# Fitting a nanobody to a helical site on a DUF6455 protein

How can a nanobody grip a surface that mixes aromatic rings, small aliphatic side chains and charged groups? Burying nonpolar surface generally helps, but burying a polar group without a partner carries a cost. A mostly helical site on a DUF6455 family protein from Rhodobacterales poses this problem.

Target sequence (possibly one domain of the protein): MDTKPNLKPLGAARDHYWKVTDMAAAVGVSLADAWDKGELSTADHAAMINRCRGCTGVAACGRLLEDRPTLDAAPSYCVNKDVFAGLK

Starting nanobody: QVQLQESGGGLVQAGGSLRLSCAASGRTDDIVVIGWFRQAPGKEREFVAAIMWLADMTKYVDSVKGRFTISRDNSKNTVYLEMNSLKPEDTAVYYCGALLDPDGDPTRPEDYDYWGQGTQVTVSS

Here is the predicted structure of the unmutated complex.
């Protein structure tokens, strides 16, 4: 596993943070740029993480992102697919 | 329930550098954003930079872009403000704040829940 920002004792929330960030990278979206520009609010980012925690496709998402793919769009099972589409 | 302590302020010549630290303690898992603000005498507290507690997502006021860098070390619950190419206009008391409500605006001091005591930065000509 590649180096991520230093660990917090936040089990499942941290896993979904990385999945949200890695999926953004795969579809060519910078969440950092969106936040800086005001296109993604702090609340929007928190909601993305919370929606991801309820996702039924976590194993499929993890397998997909292991290869660091380049995707035209998030997969249909991704609960944040419409957010990513809106930020492209 | 969150305590913040700034350090690293001081007197520096124009063009110089300082690194400020904001050490967080208490219920730090509740923090969403750490922000740096500054206040010169007779002026309102103004936004400088912010970083998400759980992400490398940062935001800066335009006047410091390219000169200041906000970062964090989660193993120490500490956020840093690296200030380079300092100008006399940067002279102020610098405060770190903790924003706990994700509905809050990270650039608005009124939306922050906890504050440190401040550290003075003075940039001489």

None of these binders was made or tested, and all structures and binding effects are predictions. Residues are numbered sequentially along each chain, without an antibody numbering scheme. Each trial edits the parent sequence, the best binder so far.

## L54->E

What does L54->E do in CDR2? Predicted affinity is higher, and the edit is carried forward. Leucine only grazes target L10 and Y17, while glutamate brushes N6, L7, K8 and Y17. A charge may suit this lightly engaged position near K8, though no salt bridge appears.

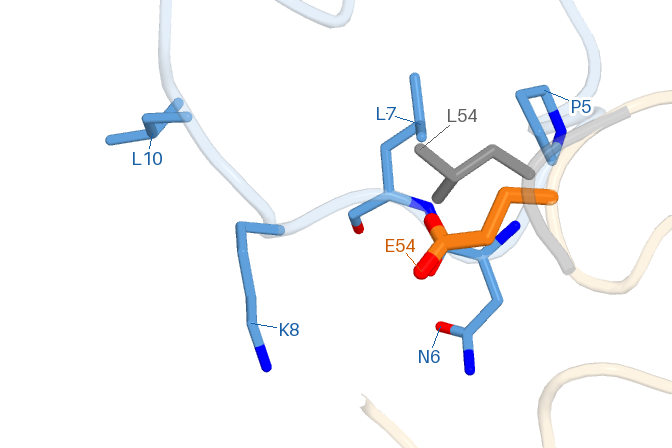
L54->E near target N6, L7 and K8, with the old side chain gray, the new one orange and target residues blue. Here and below, any dashes link polar atoms that lie close in one sampled model; the discussion ignores those that don't recur across predictions.

## M52->L and T58->M

How does CDR2 respond to M52->L with T58->M? The pair is computed to be unfavorable. M52 rests against target W35, T42 and H45, whereas the shorter, branched leucine misses T42. Position 58 skims target A32, W35 and D36 either way, so lost reach at 52 is the likelier cause.

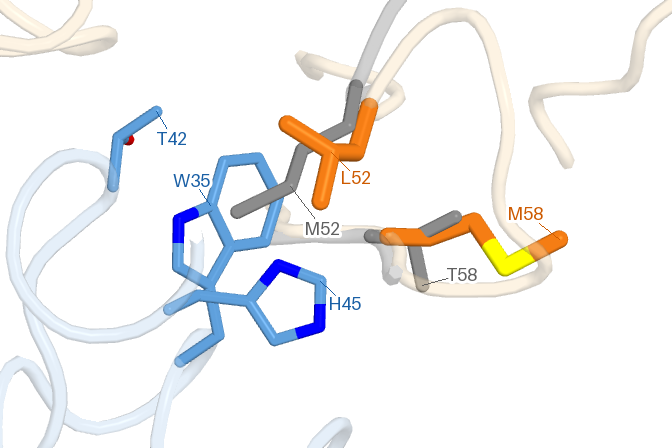
M52->L and T58->M with target W35, T42 and H45.

## M52->F and A55->I

Can CDR2 accommodate M52->F and A55->I? Predicted affinity is far lower, and the variant has no reliable modelled pose. A rigid ring may fit poorly where methionine bends among target W35, T42 and H45, but isoleucine also replaces the alanine touching target Y17, so the cause is unresolved.

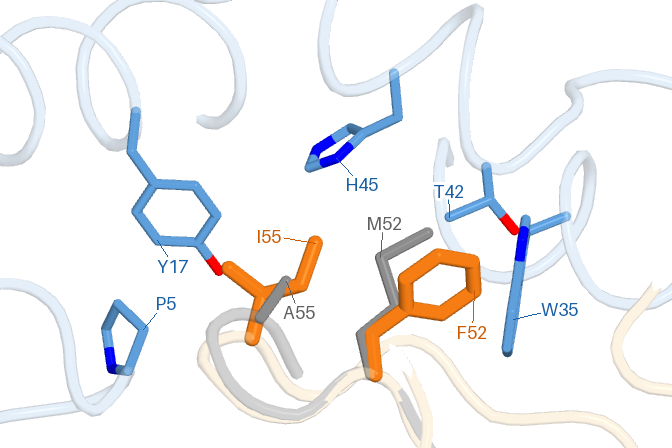
M52->F and A55->I laid onto the parent pose, near target Y17, W35, T42 and H45.

## K59->Y

What follows from K59->Y in CDR2? This edit is predicted to destabilize the complex severely, leaving its arrangement uncertain. K59 lies along target W35 and D36 and hydrogen-bonds to their backbone. Tyrosine presumably cannot reproduce that combination of flexible chain and charged donor tip.

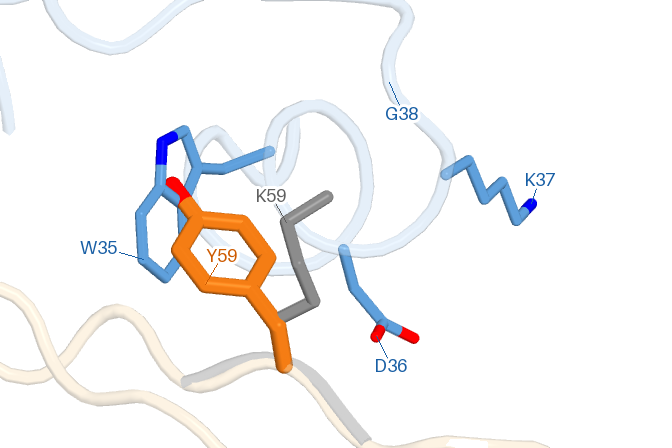
K59->Y laid onto the parent pose, beside target W35 and D36.

## G104->V and P106->S

How do G104->V and P106->S fare in CDR3? Together they are predicted to destabilize the complex. Serine barely reaches target W35, which the proline ring covers, and valine loses glycine's faint touch on target T42. Binder K59 also loses its bond to the D36 backbone. Reduced packing or an altered loop shape could be responsible.

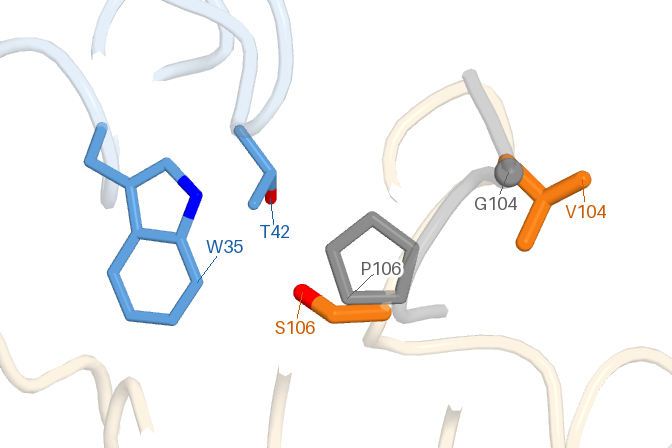
G104->V and P106->S with target W35 and T42.

## M52->V and T58->Y

What about M52->V with T58->Y in CDR2? Predicted affinity is much lower. Valine reaches target W35 but neither T42 nor H45, and tyrosine remains as peripheral as threonine. Binder V33 loses W35, while binder K59 and Y60 lose hydrogen bonds to target D36. Shortening residue 52 may unsettle the surrounding interface.

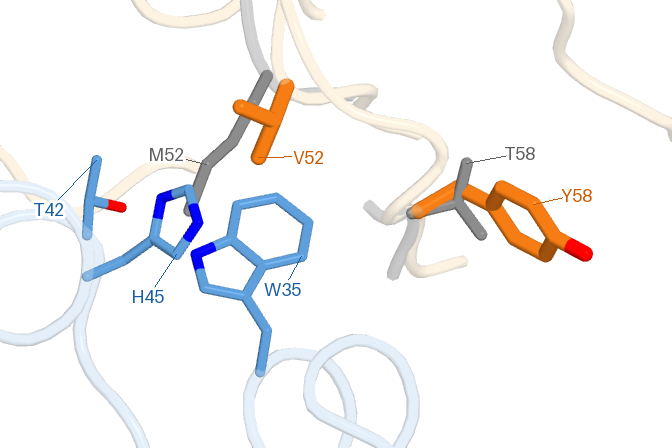
M52->V and T58->Y with target W35, T42 and H45.

## E54->V and M57->F

Do the CDR2 edits E54->V and M57->F matter? Predicted affinity is about the same, so the parent sequence stays. Phenylalanine covers target L31, A32, W35 and H45 as methionine does, suggesting that this patch accepts either hydrophobe. Valine makes no lasting contact. Elsewhere, binder V32 and P102 gain target T42, perhaps offsetting losses that include binder K65's salt bridge to target D36.

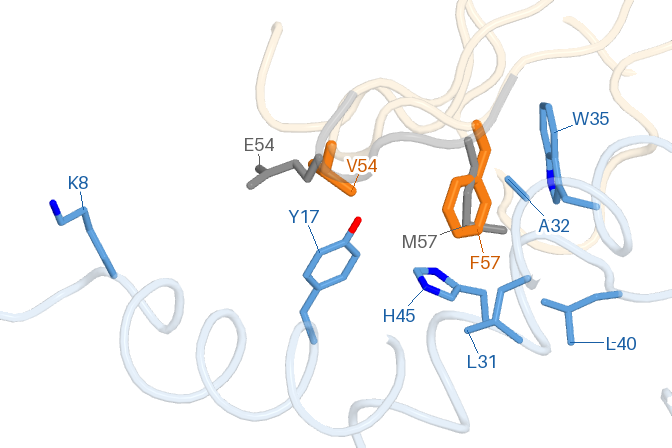
E54->V and M57->F with target K8, Y17, L31, A32, W35 and H45.

## E54->L and D103->Y

What happens with E54->L in CDR2 and D103->Y in CDR3? Predicted affinity is lower. Tyrosine settles against target A43, which aspartate only grazes, but leucine has no stable partner, and binder V33 and Y60 lose their contacts with target W35 and D36. Reversing the earlier glutamate edit may explain the decline.

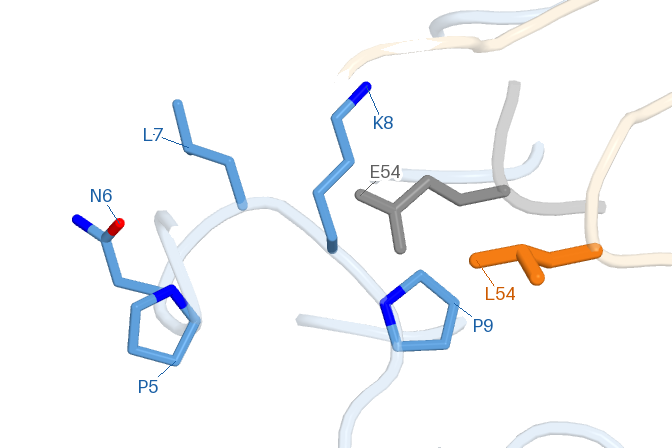
E54->L near target N6, L7 and K8.

## A55->K and D56->L

How does CDR2 take A55->K with D56->L? The combination is computed to be strongly unfavorable. Lysine keeps alanine's contact with target Y17 and adds H45, but leucine loses the backbone hydrogen bond between D56 and Y17. That loss, or a partly buried lysine charge, could outweigh the added contact.

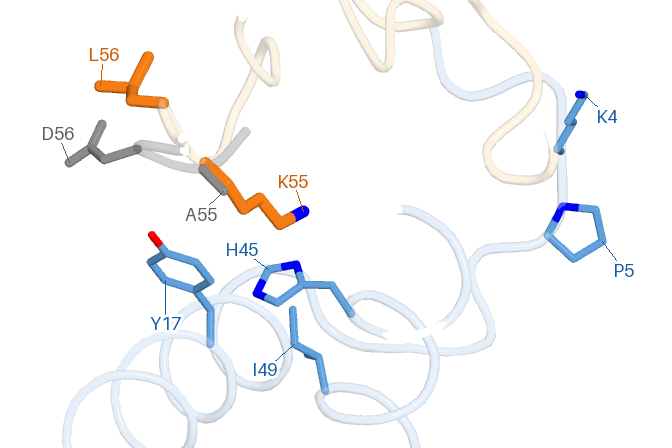
A55->K and D56->L with target Y17, H45 and I49.

## P102->L and R108->E

What is the effect of P102->L and R108->E in CDR3? They are predicted to stabilize the complex, and both join the parent sequence. Proline touches target A43 and shares a backbone hydrogen bond with it. Leucine gives up that bond but spreads across T42, A43 and A46, whose methyl groups suit an aliphatic partner. Neither residue at 108 holds a target contact, so leucine is the likelier contributor, although a charge effect remains possible.

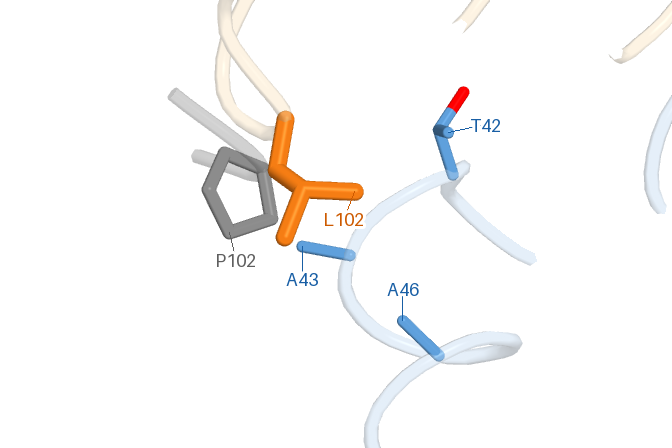
P102->L with target T42, A43 and A46.

## V33->K and M52->S

What comes of V33->K in CDR1 with M52->S in CDR2? Predicted affinity is far lower, and no dependable pose emerges. Both original side chains lean on target W35. Replacing them with a charge and a small hydroxyl probably strips its ring of nonpolar cover, though their effects cannot be separated.

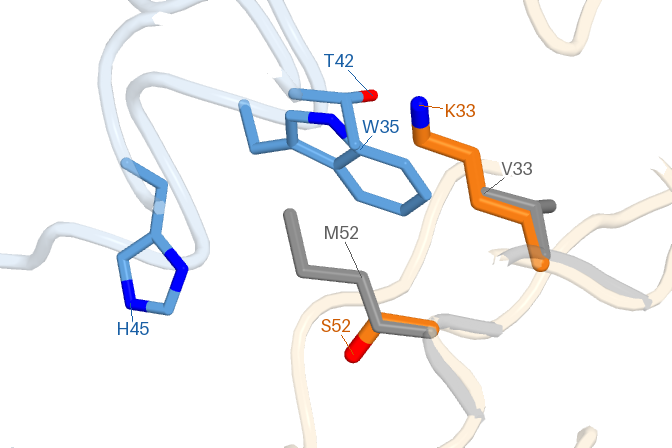
V33->K and M52->S laid onto the parent pose, near target W35, T42 and H45.

## I51->L and T58->S

Does CDR2 register I51->L and T58->S? Predicted affinity is essentially unchanged, and neither edit is kept. Before and after, position 51 skims target W35, and position 58 skims A32, W35 and D36. These conservative edits seem too peripheral to matter, even though binder K59 loses its bond to the D36 backbone.

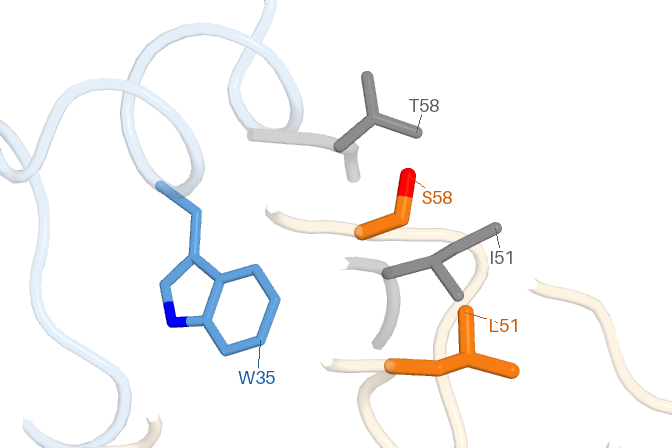
I51->L and T58->S beside target W35.

## E54->R and A55->W

How do E54->R and A55->W perform in CDR2? The pair is computed to be favorable and is carried forward. Alanine reaches only target Y17, whereas tryptophan lies against A13, R14, Y17, H45 and I49. Glutamate has no persistent contact in this parent sequence, and arginine merely brushes target R14. The broad indole ring plausibly supplies the gain by burying aromatic and aliphatic surface, though it is not tested alone.

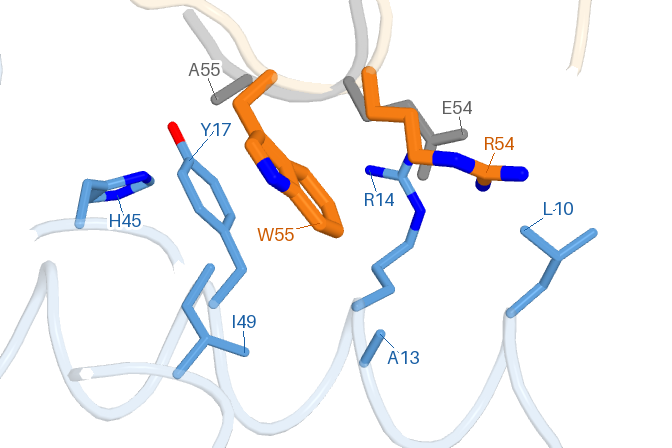
E54->R and A55->W with target A13, R14, Y17, H45 and I49.

## V32->E and L100->T

What do V32->E in CDR1 and L100->T in CDR3 do? Predicted affinity holds steady, and the parent sequence is retained. Glutamate loses valine's slight contact with target T42, and position 100 engages the target in neither form. Polar side chains probably cost little so far from the main contacts.

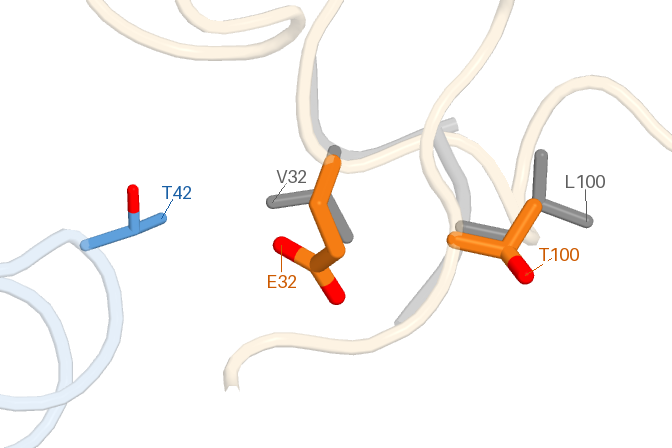
V32->E and L100->T with target T42.

## I51->A

What if CDR2 receives I51->A alone? The edit is computed to be roughly neutral and is set aside. Alanine grazes target W35 just as isoleucine does, suggesting that side-chain bulk here adds little to the interface.

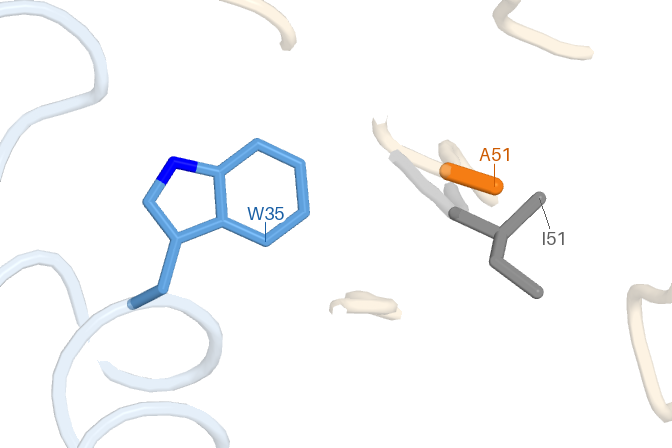
I51->A beside target W35.

## V32->E and T58->M

How does V32->E in CDR1 combine with T58->M in CDR2? Predicted affinity stays level, so neither is adopted. Glutamate again loses target T42, and methionine, like threonine, only skirts A32, W35 and D36. This tolerance points to M52->L as the likely liability in the earlier pairing with T58->M.

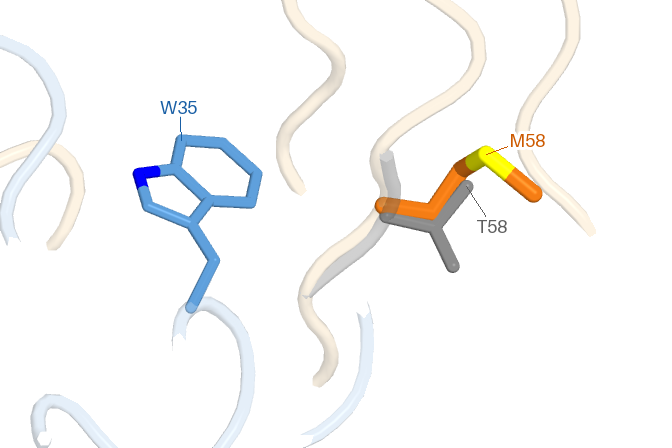
T58->M beside target W35.

## What this target wants

The best design carries L54->R, A55->W, P102->L and R108->E relative to the start. Its predicted affinity is far higher, and its interface is modelled with confidence.

Final nanobody: QVQLQESGGGLVQAGGSLRLSCAASGRTDDIVVIGWFRQAPGKEREFVAAIMWRWDMTKYVDSVKGRFTISRDNSKNTVYLEMNSLKPEDTAVYYCGALLDLDGDPTEPEDYDYWGQGTQVTVSS

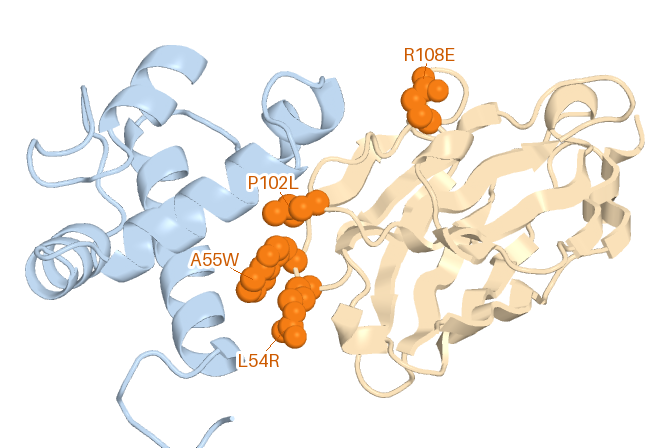
The final complex, with the target pale blue, the binder pale orange and side chains that differ from the start as orange spheres.

The predictions favor nonpolar cover around target W35 from binder V33, M52, M57 and P106. Position 52 appears to need methionine's flexible reach, while 57 also accepts phenylalanine. They favor a broad aromatic at binder 55, against target Y17, H45 and I49, and an aliphatic side chain at binder 102, over target T42, A43 and A46.

At the polar edge, they favor keeping binder K59 for its hydrogen bonds to the target backbone, alongside framework Y60's backbone hydrogen bond and K65's salt bridge to target D36. Binder positions 32, 51, 58 and 100 look permissive.

The clearest edit to avoid is K59->Y. Paired edits also argue against replacing M52, putting lysine at 33 or 55, or giving up D56 or P106.